User: The target is the bacterial SMC-Scp complex subunit ScpB: MNNITKKIEAILFWRAEPISKKKLAEFLQIPVAEIEKEIATLESELHTRGIVLIRKEDEVMLGTAPEHSTLIERLTKEELHKELGKAGLETLSIVLYFGPVTRSEIDYIRGVNSTFVLRNLMVRGLVERSTNTEDQRSFLYKPTFQMLSFLGLTSVRDMPDYDSAQAELKNFKESQAQEDTSSKEESV
The starting minibinder is: MSRRRKLSSEENKEVLKAFVEYAEEVEEEAKEEGDDLDEFIYSALADAAKKNGSPKEVMKAVRKEAKKSGYLKNYIKYYLVFQLLIYLALL

Predicted starting complex, target first:
């Protein structure tokens, strides 16, 4: 029990990226049910420390403890300001609030091509992409675990004014749909 | 209306300071690149942040100016940047 828990901790530290419980079970050649038990033990052992277990869907990784989020957020703020220009902040905010999104959707909101800035954000490990299952000619962009960890977030829904931003997006999409489908103008 | 917690007077000051600092930096860049929309919006942000006591009032004022000038279609990207700036300023 302690030995298996320590092996999981070592794997998570060594990988420094999310890993599925099924993959951990494969690495350690034990049942997934036992992995679940050992992860709960590790989580309990870490909960008073500066590094804790972070869960996302069926994956886990190590991250900074939420009670230190003010410190980590401040350090992240300074690095983001230093490293991200106007284009980076625009693109990152769209991906954080509206992800998963396509490049075309980002470009439409920004009014300019986002190919190079998205590449830079992906290289920095802040944004990731996946194949769009509804249109295989495009990719969907979303924030990485690293980006969420930098911000001290467990979910994008915890961003400030998330609901208000969704309302603004809805208004924007309604305006876009009117322009795309009809020349009829909205009154006043 | 958004369901944010209310900011303290000190938090408002920190956010407004961040708005002004960012706006002035980006406005200078926009002038250099000939980006009239960015120049207009960020000039409005800096002006509103100097005249109002809260980020909510500032963002409302900037949206109003964008609407008057026919730039409302593009406002969403600025709104999102401003929200991220609020978050970053309060770290």
């Amino acid at each position: 029990m302690n030995n298996i828990t320590k092996k999981i901790e070592a794997i998570l530290f060594w990988r420094a990226e999310p890993i599925s419980k099924k993959k951990l079970a494969e690495f350690l050649q034990i049942p997934v049910a036992e992995i679940e038990k050992e992860i709960a033990t590790l989580e309990s052992e870490l909960h008073t420390r500066g590094i804790v277990l972070i869960r996302k869907e069926d994956e886990v990784m190590l991250g900074t403890a939420p009670e230190h989020s003010t410190l980590i957020e401040r350090l992240t703020k300074e690095e983001l300001h230093k490293e991200l220009g106007k284009a980076g902040l625009e693109t990152l905010s769209i991906v954080l609030y509206f992800g998963p999104v396509t490049r075309s959707e980002i470009d439409y909101i920004r009014g300019v091509n986002s190919t190079f800035v998205l590449r830079n954000l992906m290289v920095r490990g802040l944004v990731e992409r996946s194949t769009n299952t509804e249109d295989q000619r495009s990719f969907l962009y979303k924030p990485t675990f690293q980006m969420l960890s930098f911000l001290g977030l467990t979910s994008v829904r915890d961003m400030p004014d998330y609901d208000s931003a969704q309302a603004e997006l809805k208004n924007f999409k309604e305006s876009q749909a009117q322009e795309d489908t009809s020349s009829k103008e909205e009154s006043v | 209306m958004s369901r944010r917690r209310k900011l303290s007077s000190e938090e408002n000051k920190e956010v407004l300071k961040a708005f002004v600092e960012y706006a002035e930096e980006v406005e200078e860049e926009a002038k250099e690149e000939g980006d009239d929309l960015d120049e207009f919006i960020y000039s409005a942000l800096a002006d509103a942040a100097k005249k109002n006591g809260s980020p909510k009032e500032v963002m409302k004022a900037v949206r109003k100016e964008a609407k008057k000038s026919g730039y409302l279609k593009n406002y969403i990207k600025y709104y999102l940047v401003f929200q991220l700036l609020i978050y970053l300023a309060l770290l």
Where do they meet?

Model: The binder's fourth helix lies against ScpB's Leu89, Ile94, Tyr97, Phe98 and Phe172, flanked by charged target residues including Lys86, Glu90, Asp161 and Glu168. All structures and binding effects here are computed, not measured.

User: Would a binder with alanine in place of Lys73 and tyrosine in place of Leu91 bind more weakly or more strongly?

Model: More weakly, most likely. On helix 4, alanine gives up a salt bridge to target Glu179, while the terminal tyrosine rests on target Lys77 as leucine did. This round cannot separate their effects.

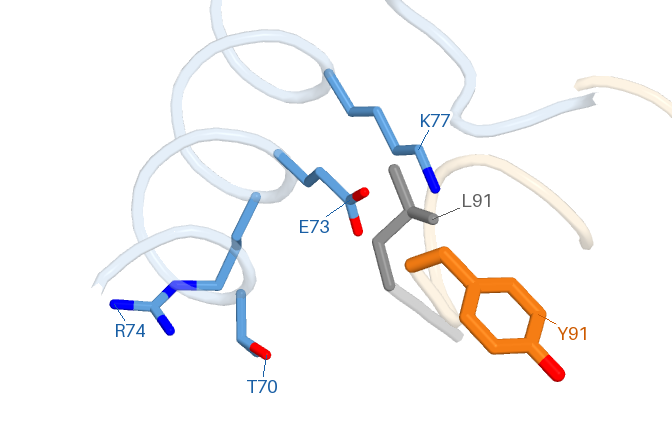
Tyrosine (orange) in place of Leu91 (gray), with target Glu73, Arg74 and Lys77 (blue). Each close-up shows one of several predicted models, with close polar atoms joined by dashes; the text goes by what most predictions agree on, which may be fewer bonds.

User: Is alanine in place of Arg63 predicted to strengthen or weaken binding?

Model: To weaken it greatly. Arg63, on helix 3, pairs with target Glu168, which alanine cannot reach. Binder Asp35 and Asp38 also lose their bridges to target Lys86, so the arginine may help position the whole binder.

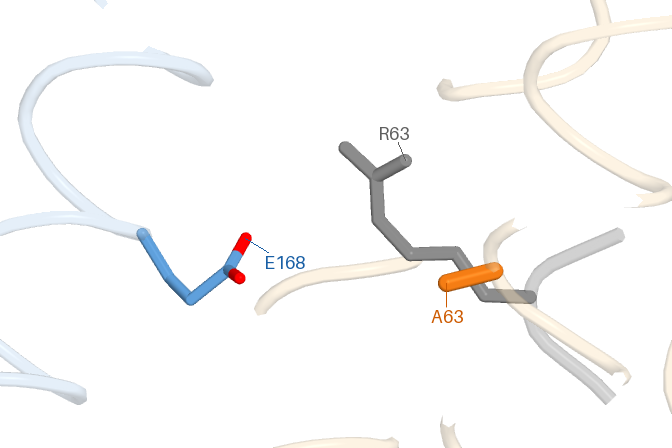
Alanine in place of Arg63, with target Glu168.

User: For tighter binding, is leucine in place of Ile76 with glutamine in place of Leu91 worth synthesizing?

Model: Yes, it is predicted to bind better, and it becomes the template for further substitutions. On helix 4, Leu76 keeps isoleucine's contacts with target Phe98, Glu168 and Phe172 and adds Ile109 and Leu169. Position 91 switches from target Lys77 to Glu73. Leucine plausibly fills the largely hydrophobic pocket better, though neither substitution is tested alone.

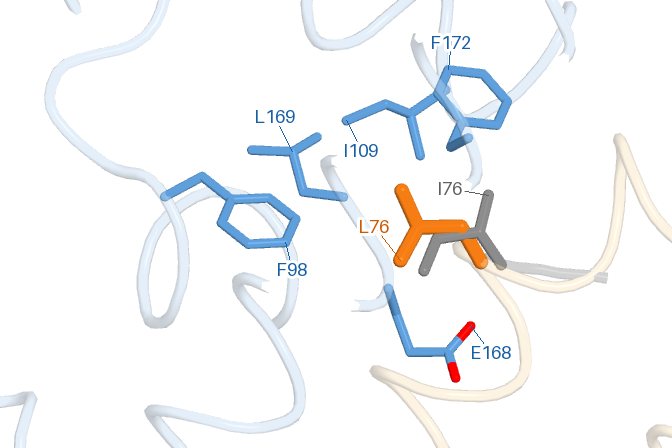
Leucine in place of Ile76, with target Phe98, Ile109, Leu169 and Phe172.

User: Identify the impact of alanine in place of both Asp35 and Leu88.

Model: Predicted binding decreases sharply. Loop residue Asp35 loses its salt bridge to target Lys86, as do binder Glu33 and Asp38. On helix 4, position 88 lets go of target Lys77 and Leu80. Disrupting the acidic cluster may be the cost, but either substitution could contribute.

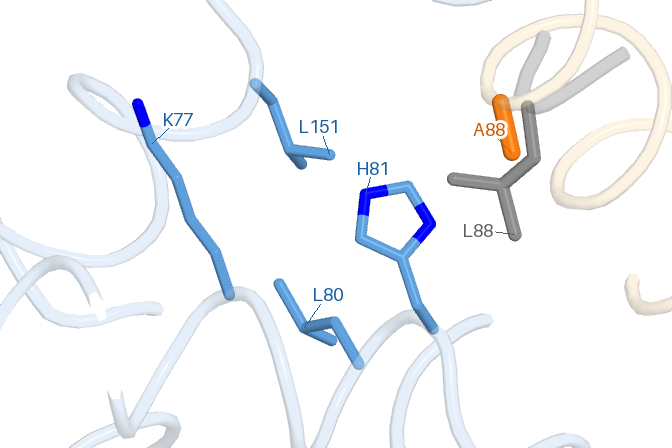
Alanine in place of Leu88, with target Lys77 and Leu80.

User: What happens to binding with proline in place of Met1?

Model: It likely stays put, and the template is unchanged. Methionine, in the opening loop, has no lasting contact, and proline only grazes target Asp158.

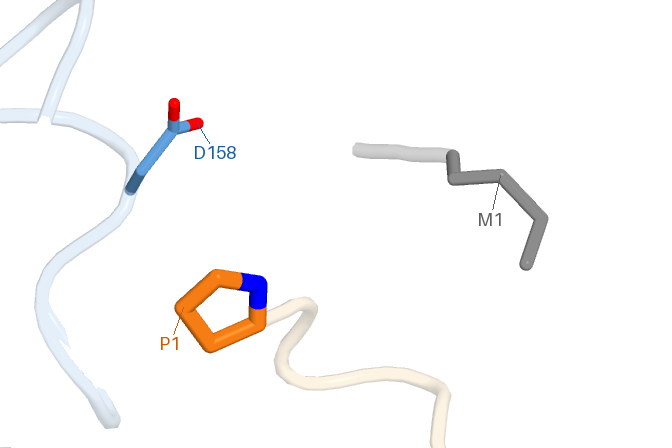
Proline in place of Met1, with target Asp158 and the old binder overlaid on the new pose.

User: Would leucine in place of Lys73 make binding weaker or stronger?

Model: Much weaker, by the predictions. Leucine trades the bridge to target Glu179 for contact with target Tyr108 and Phe172. Elsewhere, binder Glu33 loses its bridge to target Lys86, and binder Gln83 its hydrogen bond to target Asp161. The new hydrophobic contacts apparently fail to compensate.

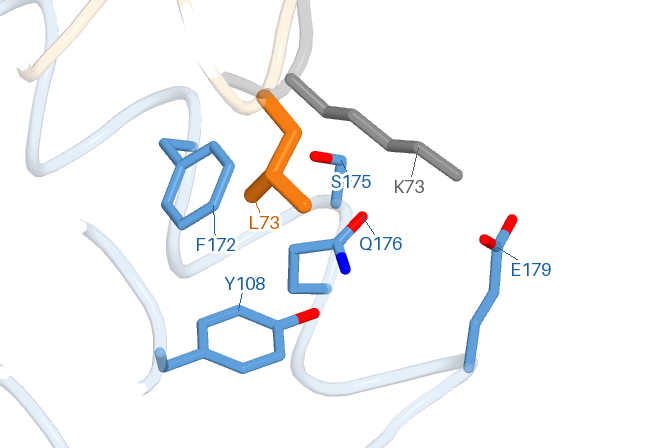
Leucine in place of Lys73, with target Tyr108, Phe172 and Glu179.

User: Is isoleucine in place of Leu88 expected to strengthen or weaken binding?

Model: Neither; predicted binding stays about the same, so leucine remains. Leucine touches target Lys77 and Leu80, with a backbone hydrogen bond to the former, whereas isoleucine merely brushes them. Those contacts seem to contribute little.

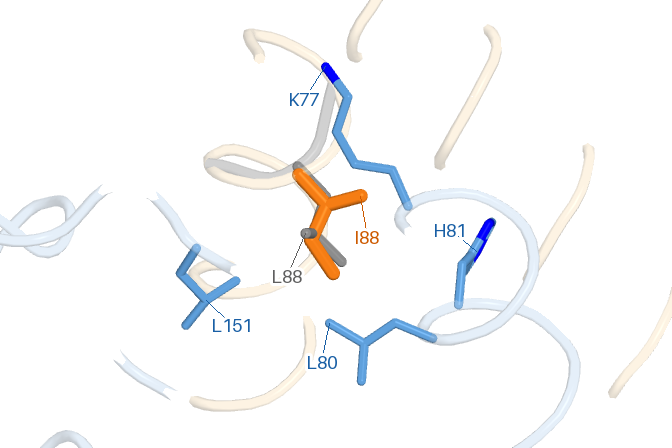
Isoleucine in place of Leu88, with target Lys77 and Leu80.

User: Is glutamine in place of the binder's Lys77 worth making?

Model: No, it is predicted to bind far worse. Glutamine preserves this helix 4 position's contact with target Arg110, including the hydrogen bond to its backbone, but loses the packing and salt bridge with target Glu90. That suggests the positive charge matters.

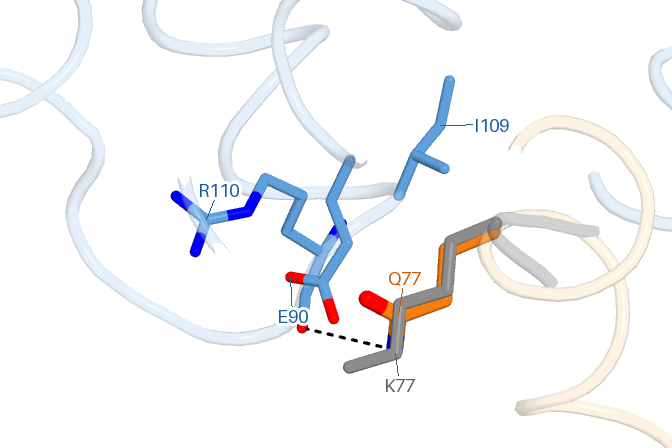
Glutamine in place of binder Lys77, with target Glu90 and Arg110.

User: What is the impact of arginine in place of Tyr22 plus glutamate in place of Lys73?

Model: Modelled binding is essentially unaffected, and neither is kept. On helix 1, arginine exchanges tyrosine's contact with target Leu89 for hydrogen bonds to the backbone of target His81 and Leu84, while binder Glu29 engages target Gly85 and Lys86. These gains may offset placing a negative charge beside target Glu179, where lysine made a salt bridge.

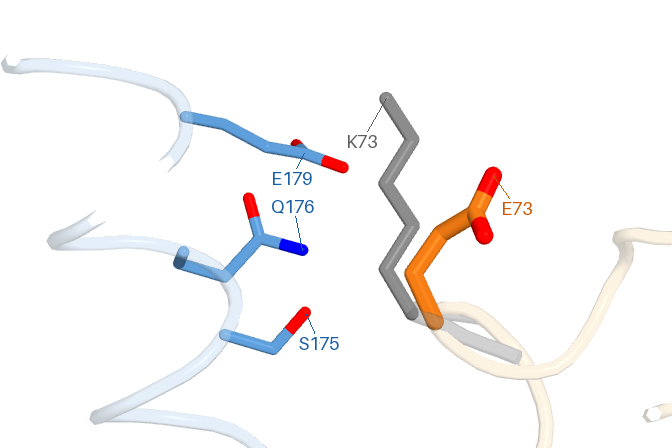
Glutamate in place of Lys73, with target Gln176 and Glu179.

User: What happens with proline in place of Leu76 and glutamine in place of the binder's Lys77?

Model: Binding is expected to fall steeply. No reliable bound arrangement emerges, so the fate of the pocket contacts and the bridge to target Glu90 cannot be read. The glutamine is already damaging alone, and proline, lacking a backbone amide hydrogen, may also distort helix 4.

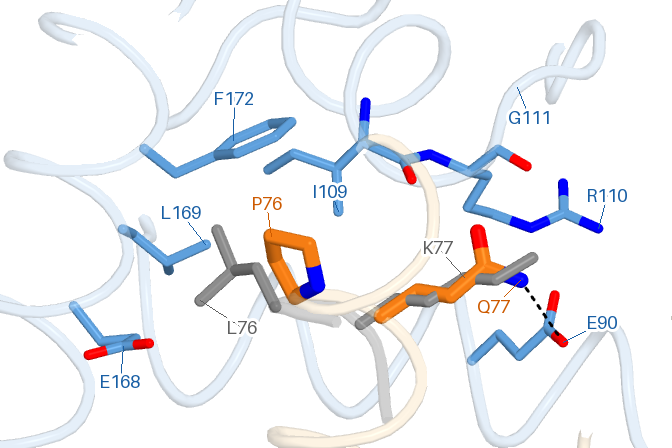
Proline in place of Leu76 and glutamine in place of Lys77, with target Glu90, Arg110 and Phe172.

User: Would phenylalanine in place of both Tyr79 and Gln83 bind more weakly or more strongly?

Model: Far more weakly, the predictions say. Both sit on helix 4. Position 79 keeps target Glu168 but loses Ala165. Phe83 still touches target Tyr97 and Asp161 and swaps Pro160 for Ala165, but cannot hydrogen-bond to the aspartate. The binder also shifts, perhaps to accommodate the ring, though neither substitution can be singled out.

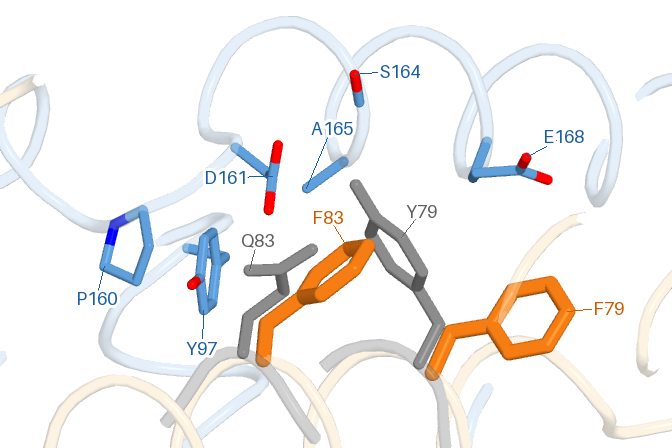
Phenylalanine in place of Tyr79 and Gln83, with target Tyr97, Asp161, Ala165 and Glu168.

User: Is glutamine in place of Arg63, with arginine in place of Gln83, predicted to strengthen or weaken binding?

Model: To weaken it considerably. Arg83 turns a hydrogen bond with target Asp161 into a salt bridge, but Gln63 loses target Glu168, and binder Glu33 and Lys73 lose their bridges too. As with alanine at 63, removing that arginine may be the problem, although Arg83 could share the blame.

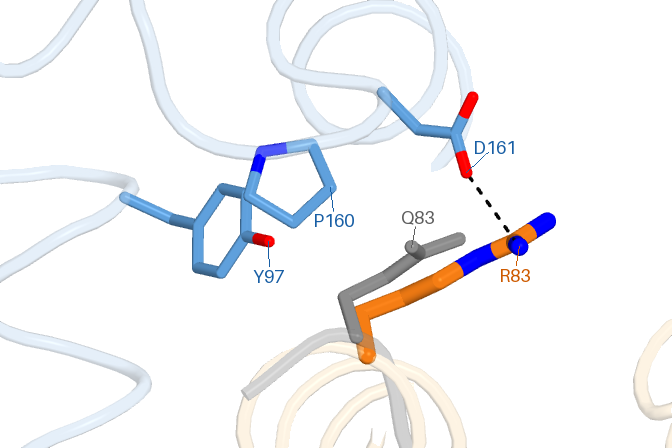
Arginine in place of Gln83, with target Tyr97, Pro160 and Asp161.

User: Is isoleucine in place of Val81 worth synthesizing?

Model: No, it is expected to bind worse. Either side chain on helix 4 lies against target Glu90, while binder Val26 loses touch with target Lys86. The extra carbon may crowd the interface, but the contacts offer no clear explanation.

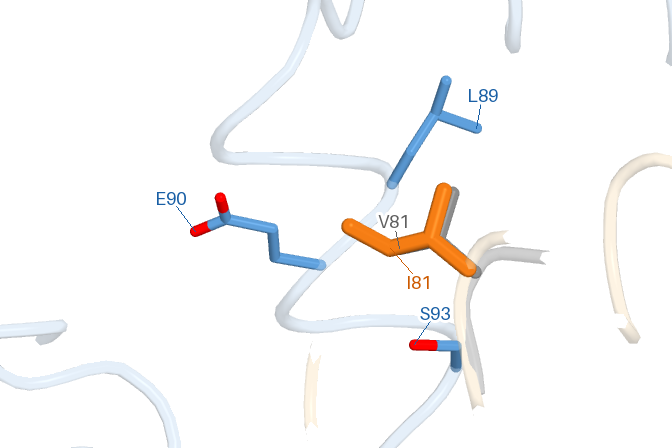
Isoleucine in place of Val81, with target Leu89, Glu90 and Ser93.

User: Identify the impact of isoleucine in place of Tyr87 and phenylalanine in place of Leu88.

Model: Computed binding is about unchanged, so the template stands. Late in helix 4, Ile87 retains target Leu151, Met159 and Pro160, but loses Leu153 and the hydrogen bond to Leu151's backbone. Position 88 moves from target Lys77 and Leu80 to target Leu84 and Leu151. That hydrophobic contact may balance the losses, which include binder Gln83's hydrogen bond.

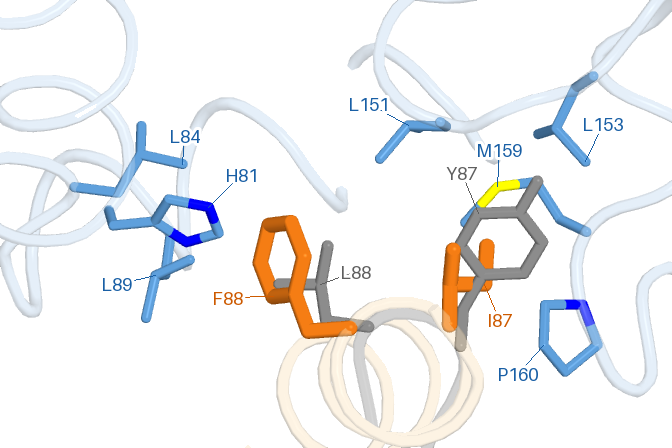
Isoleucine in place of Tyr87 and phenylalanine in place of Leu88, with target Leu84, Leu151 and Met159.

User: What happens with valine in place of Leu88?

Model: Predicted binding goes up, and this becomes the template. Valine gives up target Lys77 and Leu80 and finds no stable partner, but neighbouring binder Tyr87 gains a hydrogen bond to the backbone of target Gly152. The benefit may be indirect, with valine letting the tyrosine settle. Alanine is small too, but its round also removed Asp35.

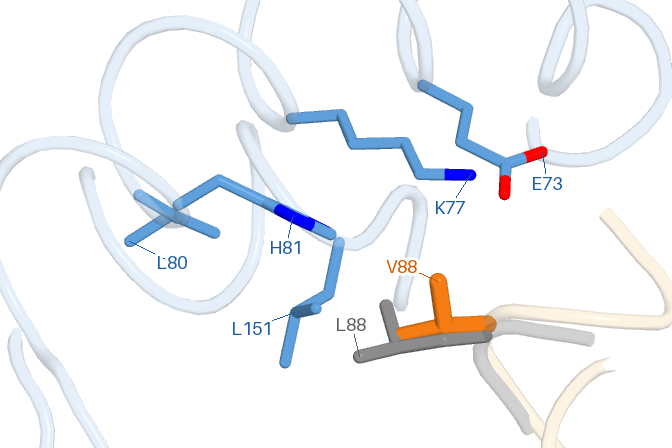
Valine in place of Leu88, with target Lys77, Leu80 and Leu151.

User: Would glutamate in place of Asp35, with valine in place of the binder's Leu84, bind more weakly or more strongly?

Model: Much more weakly, according to the predictions. Despite keeping its charge, the loop residue loses target Lys86, and the bridges from binder Glu33 and Asp38 go too. On helix 4, valine rests on target Ser93, where leucine skimmed a broader patch, and the binder shifts. Either acid length or valine's shape could be responsible.

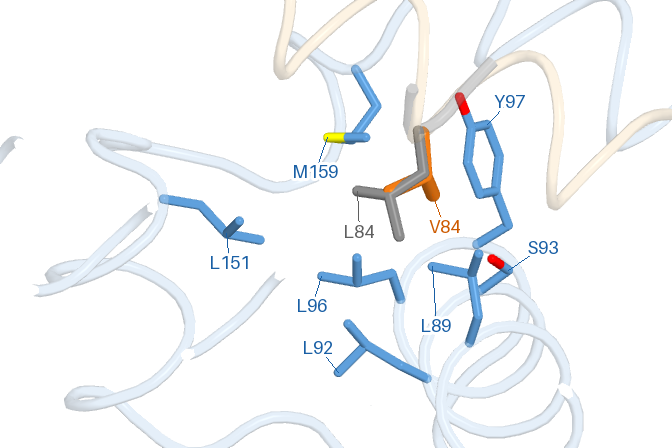
Valine in place of binder Leu84, with target Leu89, Leu92 and Ser93.

User: Which design comes out best?

Model: The one with leucine in place of Ile76, valine in place of Leu88 and glutamine in place of Leu91, predicted to bind far better than the start: MSRRRKLSSEENKEVLKAFVEYAEEVEEEAKEEGDDLDEFIYSALADAAKKNGSPKEVMKAVRKEAKKSGYLKNYLKYYLVFQLLIYVALQ

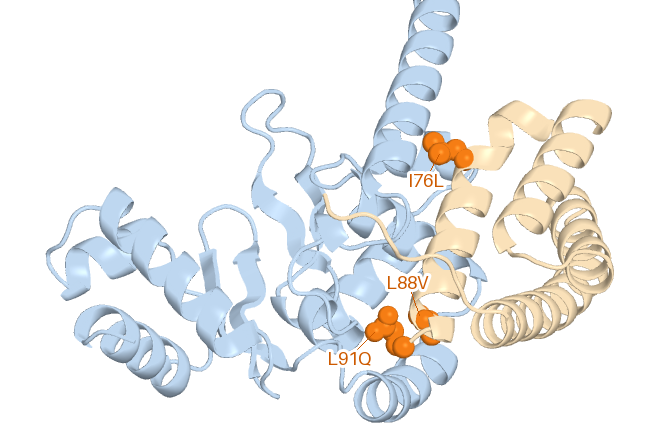
The final complex, with ScpB pale blue, the binder pale orange and the substituted side chains as orange spheres.

User: What does this target want from a binder?

Model: The predictions favor a hydrophobic helix face bordered by matched charges. Binder Leu76 fills the pocket around target Phe98 and Phe172, binder Leu80 covers target Ile94 and Tyr97, and binder Tyr87 reaches the backbone of target Leu151 and Gly152. On the binder, compact valine suits positions 81 and 88, and polar Gln83 complements target Asp161.

They also favor binder Arg63 facing target Glu168, binder Lys77 facing target Glu90, and binder Glu33, Asp35 and Asp38 around target Lys86. Binder Lys73 is best kept near target Glu179, though its loss may be compensated elsewhere. They argue against neutralizing those charges, disturbing the acidic cluster, enlarging position 81 or putting proline in the interface helix.